Engineer: One glutamate on a target strand pairs with both an arginine and a lysine of this antibody Fv. The target is a DUF3126 domain-containing protein from Acetobacter.

Target: MSGSTPSPSEIARLQVSLRRLLGSPNLTVNKPPRAGMSVELAVNGEVIGTIHRDDDEGEVSYAINMVLLEEDLPPEK

Starting Fv: VH: QVQLVQSGAEVKKPGASVKLSCKASGYTSTRQNINWVRQAPGQGLEWIGRIVVWLGSTSYAQKFQGRATLTADESTSTAYMELSSLRSEDTAVYFCARPKLSFRDGFRIYWGQGTLVTVSS VL: DIQMTQSPSSLSASVGDRVTITCRASQSVDTNLNWYQQKPGKAPKLLIYAASTLQSGVPSRFSGSGSGTDFTLTISSLQPEDFATYYCQQVDGEPWTFGQGTKVEIK

Computed backbone of the complex, before any changes:
């Protein structure tokens, strides 16, 4: 287990970077609603995932966990 | 199709609490985002808070922090909003709303029909 | 909190008129802005999200524009069924605040 809560500056920078990387200007990165909770990833006000800061192995990275459901996918042919 | 069906109208005295329900009909995933919005008579819309059920995550407007409590029961696909220490200013229609992006429909917001809460002495 | 200010508070217009409603945010919300229509006794209905994206099934006479702090909802040719109150809402930062509303009345 590693990582710590991203700072407000990190949250803002994650939002800028993820909007560019994923081509989604309506993506938001929300600070945790309270201590001990994860940073949240949302689009158009729908929370779709979490962001976890990982600083193992001598560098900082950010893991994003998103959930898609089968009902969210195009129908099968 | 997801439909949100809210509990019936409530009449309460000042100082009481009320607990409103919002039940999703149809198949509903664990990835629910339920928002609560109220509208006093003749007034505009006011965001109260939201619950992200699969994270156990709640967020509230500052005005409601400490008075509003959002919960959900995944087994019944029902979200709840409890508001304590009611005052006459809490008289309003209370809506639940679910923002959702899907392949078939694109982005939509599903709204409940609203529940009137009247607080009078 | 990000405050949303709509203008005008109310307006009267005739069928066929072009109607413009504005919404100003107290800080940039990029394009994280929704527009809603609400008729008396009903829940709000989403018209536009992401500032300019028309929700499926909404008539094309509705359009939205703007980014940052200044946003506009336009009804290109007002119809009798457009008699309603309209709200903007930002979804860039919680709490996801609404404008105070604009009542559109048909002369």
């Amino acid at each position: 287990m590693s990582g710590s809560t991203p700072s407000p500056s990190e949250i803002a920078r994650l939002q800028v970077s993820l909007r560019r990387l994923l081509g989604s200007p309506n993506l938001t990165v929300n600070k945790p609603p309270r201590a001990g909770m994860s940073v949240e990833l949302a689009v158009n006000g729908e929370v779709i995932g979490t962001i976890h800061r990982d600083d193992d192995e001598g560098e900082v990275s950010y893991a994003i966990n998103m959930v898609l459901l089968e009902e969210d996918l195009p129908p099968e042919k | 199709q997801v439909q949100l069906v809210q509990s019936g109208a409530e009449v309460k005295k000042p100082g009481a609490s009320v607990k409103l329900s919002c039940k999703a009909s149809g198949y509903t995933s664990t990835r629910q985002n339920i928002n609560w919005v109220r509208q006093a008579p003749g007034q505009g819309l006011e965001w109260i808070g939201r619950i992200v059920v699969w994270l156990g995550s709640t967020s509230y407007a500052q005005k409601f922090q400490g008075r509003a409590t959002l919960t959900a029961d995944e087994s019944t696909s029902t979200a709840y909003m409890e508001l304590s220490s009611l005052r006459s200013e809490d008289t309003a229609v209370y809506f639940c709303a679910r923002p959702k992006l899907s392949f078939r429909d694109g982005f939509r917001i599903y709204w409940g029909q609203g529940t009137l809460v009247t607080v009078s002495s | 909190d990000i405050q949303m200010t709509q203008s005008p508070s109310s307006l009267s217009a005739s069928v066929g008129d072009r109607v413009t409603i504005t919404c100003r945010a107290s800080q940039s919300v990029d394009t994280n802005l929704n527009w809603y229509q609400q008729k008396p006794g009903k829940a709000p209905k989403l018209l536009i999200y992401a500032a300019s994206t028309l929700q499926s099934g909404v008539p094309s006479r509705f359009s939205g524009s703007g980014s940052g702090t200044d946003f506009t909802l336009t009804i290109s040719s007002l119809q009798p069924e457009d008699f309603a109150t309209y709200y903007c809402q930002q979804v860039d930062g919680e709490p996801w605040t609404f404008g105070q509303g604009t009542k559109v009345e048909i002369k």

Analyst: That is Glu46. Every structure and outcome here is computed, not measured. HC and LC mark the antibody's heavy and light chains, each numbered sequentially; unmarked residues are the target's. Each mutant is compared with the template, the best design so far.

Engineer: HC Arg50 forms a salt bridge with Glu40. Does HC Arg50 to Trp gain binding?

Analyst: No, it is predicted to lose binding. The tryptophan has no reliable placement, and a neutral ring cannot replace the charge pair.

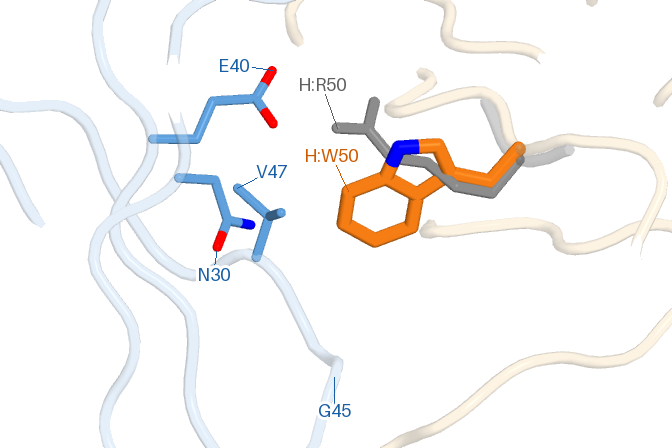
HC Arg50 to Trp near Glu40 and Val47, with the old side chain gray, the new orange and the target blue. Here and below, any dashes link polar atoms that lie close in one sampled model; the description keeps to bonds found in a majority of the models.

Engineer: How would you classify LC Asp30 to Glu? The aspartate pairs with Arg19.

Analyst: Neutral in the prediction, so the template stays. Glutamate keeps the bridge, which apparently tolerates extra length.

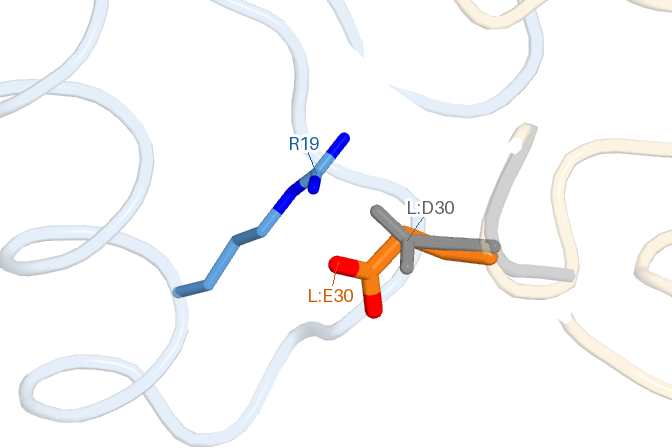
LC Asp30 to Glu beside Arg19.

Engineer: LC Asn32 lies against Asn26 and hydrogen-bonds to it. Good or bad: LC Asn32 to Tyr?

Analyst: Very bad for predicted binding. The ring's position is uncertain; it may be too bulky for this close polar contact.

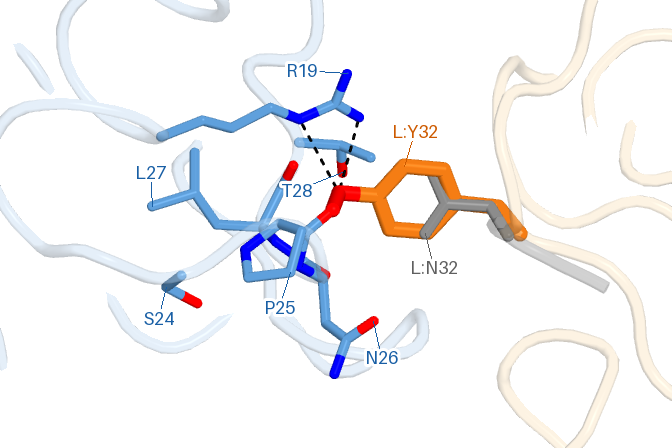
LC Asn32 to Tyr near Pro25 and Asn26.

Engineer: HC Leu101 hydrogen-bonds to Glu46 through its backbone. Is HC Leu101 to Tyr a gain?

Analyst: Yes, a predicted gain, and it becomes the template. The backbone bond survives, the ring reaches Asp72, and HC Lys100 picks up a bridge to Glu71. Fuller contact with this acidic patch probably helps.

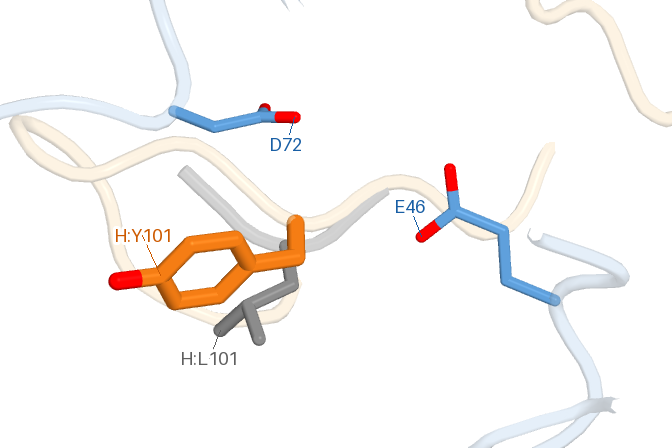
HC Leu101 to Tyr with Glu46 and Asp72.

Engineer: Classify LC Trp96 to Tyr, where the indole rests on Gly45.

Analyst: Affinity-enhancing, as modelled, and carried forward. Tyrosine still covers Gly45, and LC Val91 now meets Asn44, although two HC packing contacts disappear. The smaller ring may let the light chain settle closer.

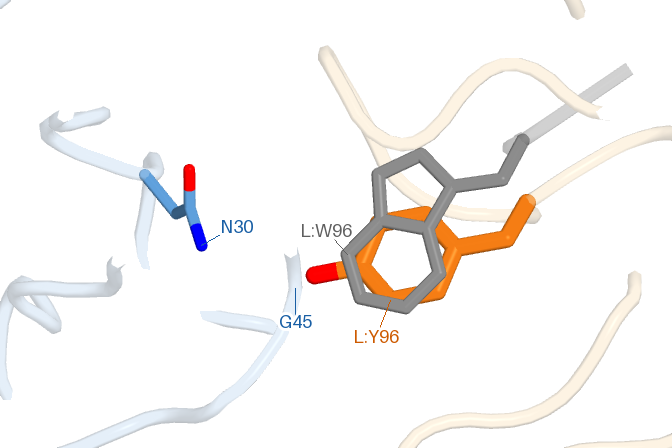
LC Trp96 to Tyr near Asn30 and Gly45.

Engineer: Take HC Trp54 to Thr, HC Tyr101 to Ile, LC Ala50 to Arg and LC Asp92 to Asn together. The tryptophan contacts Ile48 and Val67, the tyrosine's backbone bonds to Glu46, the alanine grazes Asn26 and Asn44, and the aspartate bridges to Arg19. Good or bad?

Analyst: Good, by prediction; all four enter the template. HC Thr54 keeps Val67, HC Ile101 keeps the backbone bond, and LC Arg50 presses against both asparagines, while LC Asn92 gives up the bridge. HC Thr28 and HC Ser29 gain hydrogen bonds to Glu71, and HC Gln32 to Val67's backbone. No single edit can take the credit.

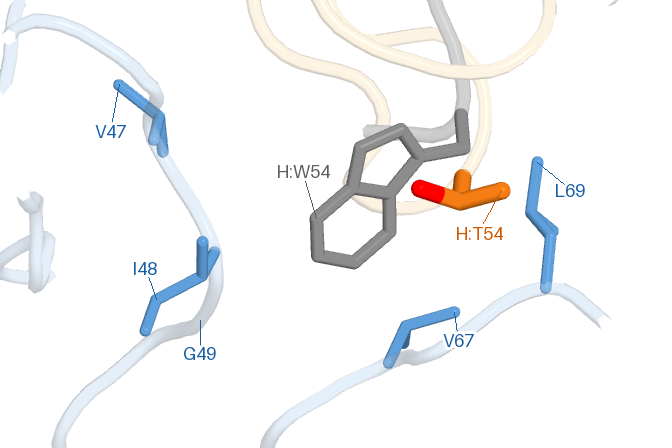
HC Trp54 to Thr near Ile48 and Val67.

Engineer: Is there a gain from HC Val52 to Ala, HC Thr54 to Trp, HC Ile109 to Val and LC Arg50 to Ala? The first two touch Val47 and Val67 respectively, the third nothing consistently, and the last Asn26 and Asn44.

Analyst: No, a large predicted loss. The tryptophan covers more surface, but LC Ala50 hardly reaches the asparagines, and those three new hydrogen bonds vanish. Extra bulk may displace the first HC loop, though the edits cannot be separated.

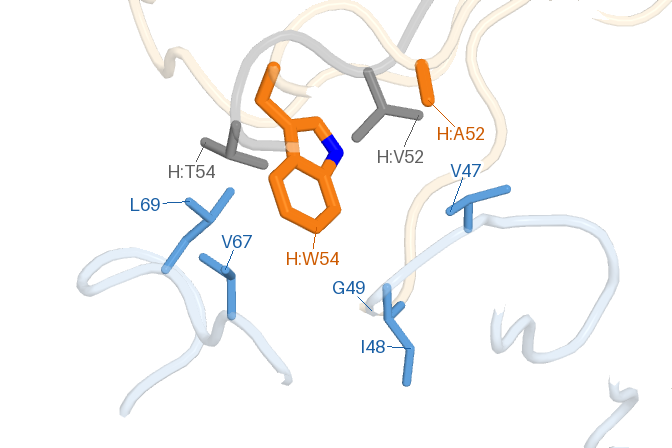
HC Thr54 to Trp and HC Val52 to Ala near Val47 and Val67.

Engineer: Classify HC Ser57 to Gly, HC Lys100 to Arg, HC Phe107 to Ile and LC Arg50 to Leu combined. The serine bonds to Glu40, the lysine engages Glu71 and Asp72, the phenylalanine touches Asn44, and the arginine both asparagines.

Analyst: Strongly affinity-reducing in the model. HC Arg100 retains the Asp72 bridge and HC Ile107 still touches Asn44, but HC Gly57 loses Glu40 and LC Leu50 keeps only Asn26. Several small losses may add up.

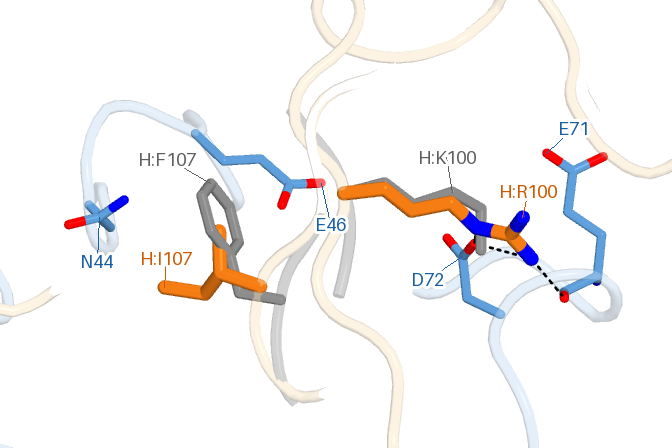
HC Lys100 to Arg and HC Phe107 to Ile with Asn44, Glu71 and Asp72.

Engineer: Good or bad: HC Arg50 to Met, at the Glu40 bridge?

Analyst: Bad for expected binding. Methionine leans on Val47 instead. Both uncharged replacements fare worse, suggesting that the charge matters.

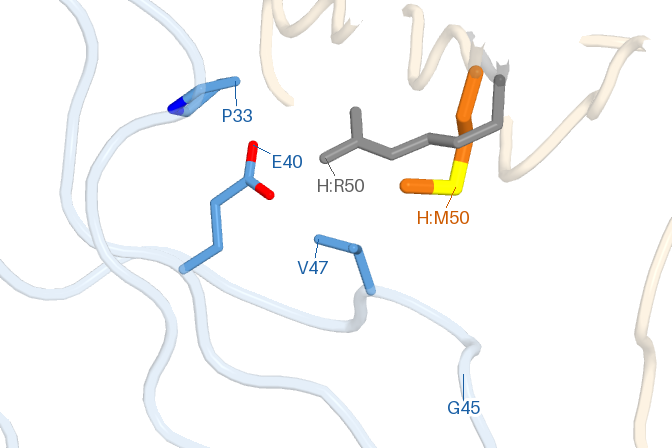
HC Arg50 to Met near Glu40 and Val47.

Engineer: HC Gly56 just brushes Met37. Does HC Gly56 to Leu gain anything?

Analyst: No, predicted binding is about level, and the glycine stays. Leucine also only skims Met37, so it probably buries little.

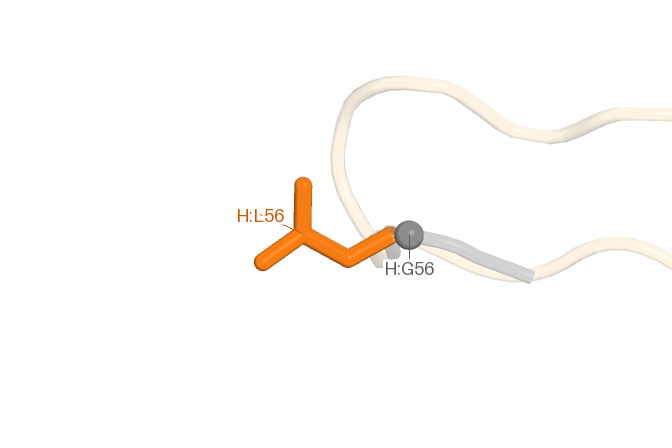
HC Gly56 to Leu, with no target residue close enough to draw.

Engineer: HC Val52 sits against Val47. Where does HC Val52 to Asp fall?

Analyst: Affinity-reducing, as computed. Aspartate scarcely touches Val47, and HC Ser29 loses its Glu71 bond. A carboxylate likely suits this nonpolar spot poorly.

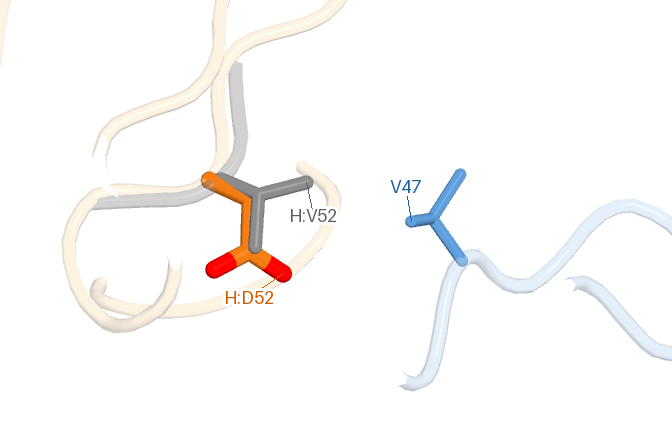
HC Val52 to Asp beside Val47.

Engineer: HC Arg98 forms a salt bridge with Glu71. Is HC Arg98 to Trp good or bad?

Analyst: The prediction is very bad. Tryptophan makes no lasting contact, and the first HC loop loses its three hydrogen bonds to Glu71 and Val67. The bridge may steady that whole network.

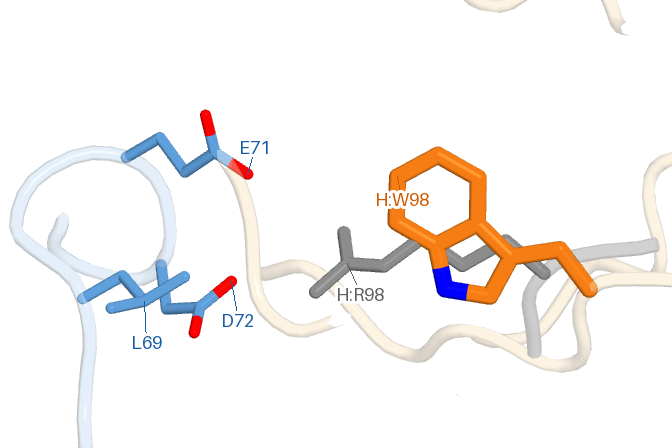
HC Arg98 to Trp near Leu69, Glu71 and Asp72.

Engineer: Do HC Arg104 to Phe, HC Ile109 to Val, LC Asn92 to Asp and LC Tyr96 to Phe together gain binding? Neither HC residue has a stable contact; the asparagine skims Arg19, Thr28 and Asn30, and the tyrosine covers Gly45.

Analyst: No, modelled binding falls. HC Phe104 reaches Pro75, LC Asp92 restores its Arg19 bridge and LC Phe96 keeps Gly45, while HC Thr28 loses Glu71. These contacts don't clearly explain the decline.

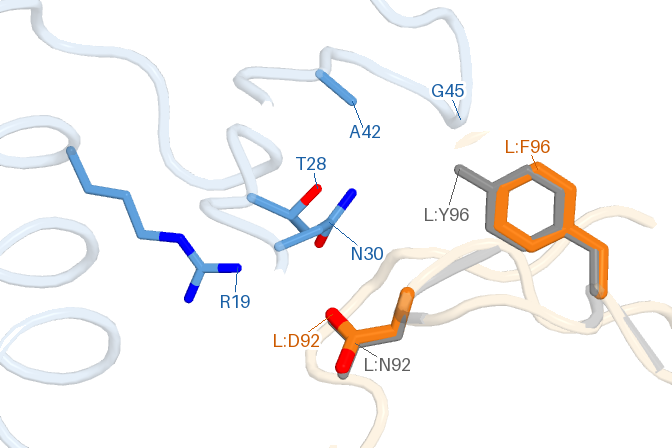
LC Asn92 to Asp and LC Tyr96 to Phe with Arg19, Asn30 and Gly45.

Engineer: Classify LC Arg50 to Tyr, at the contact with Asn26 and Asn44.

Analyst: Predicted to reduce affinity. Tyrosine touches both, so the difference may lie in losing charge or flexibility.

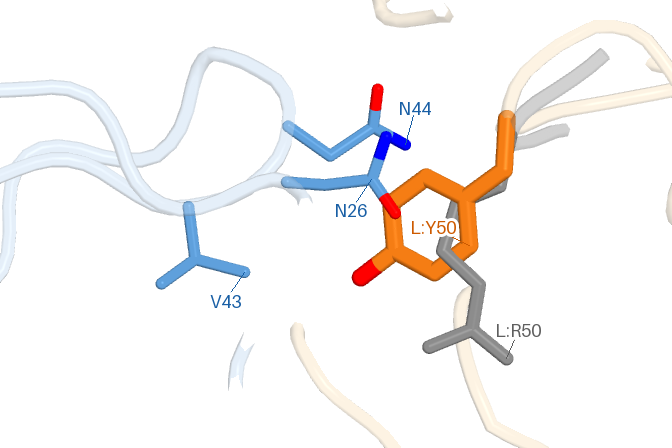
LC Arg50 to Tyr between Asn26 and Asn44.

Engineer: HC Ser29 bonds to Glu71 through its backbone. Good or bad: HC Ser29 to Val?

Analyst: Bad, the model says. That bond goes, as does the one from HC Gln32 to Val67. A branched side chain may shift the loop's backbone.

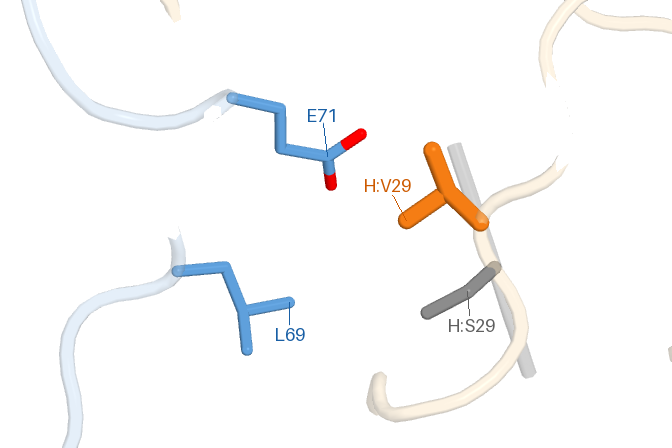
HC Ser29 to Val near Leu69 and Glu71.

Engineer: HC Leu55 lies over Gly49. Is HC Leu55 to Glu a gain?

Analyst: No, predicted binding drops sharply. Glutamate finds no steady partner, and neighboring contacts with Val67, Leu69 and Glu71 are lost. An acid probably fits badly on a nonpolar patch of an already acidic target.

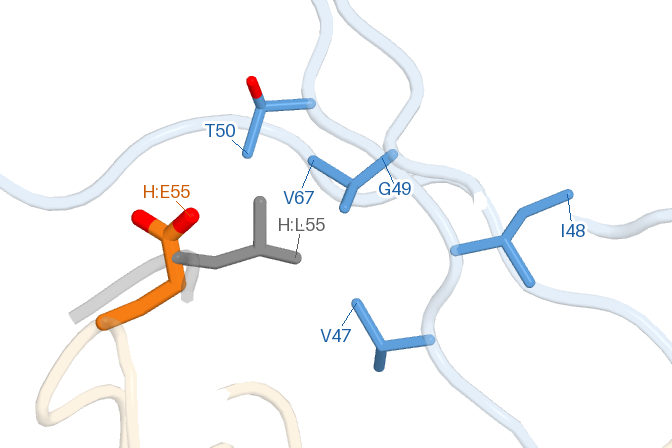
HC Leu55 to Glu near Gly49 and Val67.

Engineer: How does LC Arg50 to Lys classify, against the same two asparagines?

Analyst: Neutral for computed affinity, so arginine stays. Lysine keeps both contacts. Beside the tyrosine result, that suggests a long, positive side chain suits this spot, even without a salt bridge.

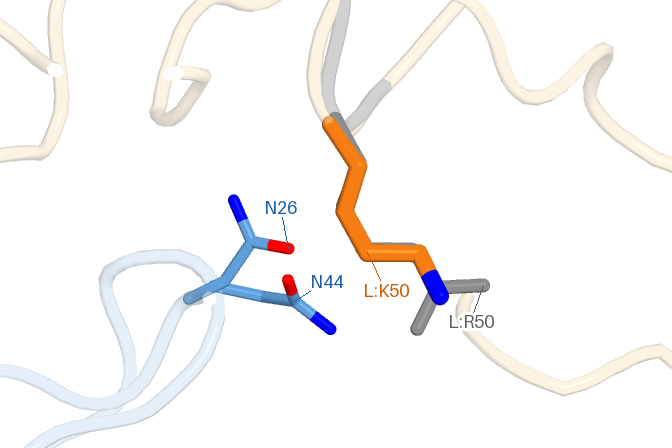
LC Arg50 to Lys with Asn26 and Asn44.

Engineer: Good or bad together: LC Asp30 to Gly, LC Asn32 to Arg, LC Tyr49 to Trp and LC Arg50 to Ser? The aspartate pairs with Arg19, the asparagine bonds twice to Asn26, the tyrosine grazes Asn44, and the arginine touches Asn26 and Asn44.

Analyst: Very bad, as predicted. LC Trp49 meets Asn44 and LC Ser50 bonds to Asn26, but the Arg19 bridge is gone. LC Arg32 trades its Asn26 bonds for one to Pro25's backbone and sits near Arg19. Repulsion plausibly contributes, though no edit is isolated.

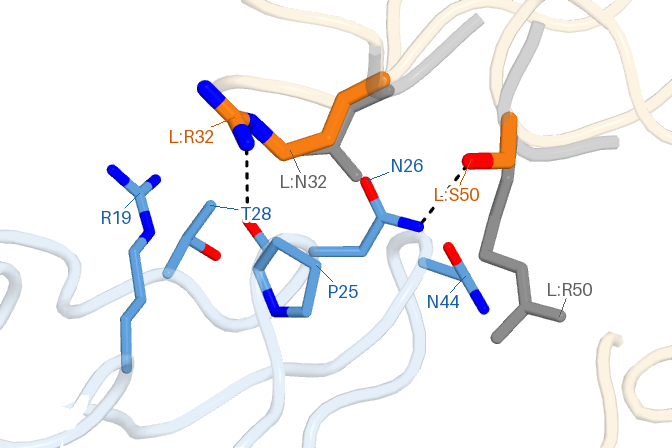
LC Asn32 to Arg and LC Arg50 to Ser near Arg19, Pro25 and Asn26.

Engineer: Which design is best overall?

Analyst: The one with HC Thr54, HC Ile101, LC Arg50, LC Asn92 and LC Tyr96. Its predicted binding is far better than the start's, with moderate confidence in the interface.

Final Fv: VH: QVQLVQSGAEVKKPGASVKLSCKASGYTSTRQNINWVRQAPGQGLEWIGRIVVTLGSTSYAQKFQGRATLTADESTSTAYMELSSLRSEDTAVYFCARPKISFRDGFRIYWGQGTLVTVSS VL: DIQMTQSPSSLSASVGDRVTITCRASQSVDTNLNWYQQKPGKAPKLLIYRASTLQSGVPSRFSGSGSGTDFTLTISSLQPEDFATYYCQQVNGEPYTFGQGTKVEIK

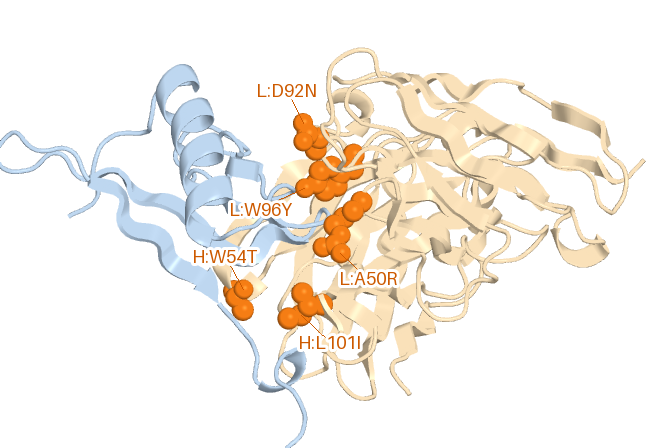
The final complex, target pale blue and binder pale orange, with side chains that differ from the start as orange spheres.

Engineer: What does this target want from a binder?

Analyst: The predictions favor positive side chains facing its acids: HC Arg50 at Glu40, HC Arg98 at Glu71 and HC Lys100 at Asp72. They favor nonpolar HC Val52 and HC Leu55 over Val47 and Gly49, and a small HC Ser29 within the hydrogen-bond network around Glu71. The backbone of HC 101 holds Glu46 with leucine, tyrosine or isoleucine.

On the light chain, they favor either acid at LC 30 for Arg19, compact LC Asn32 for Asn26, arginine or lysine at LC 50, and tyrosine over tryptophan at LC 96. They disfavor acids on the nonpolar patch, uncharged replacements for the bridging arginines, and large rings in place of close polar contacts.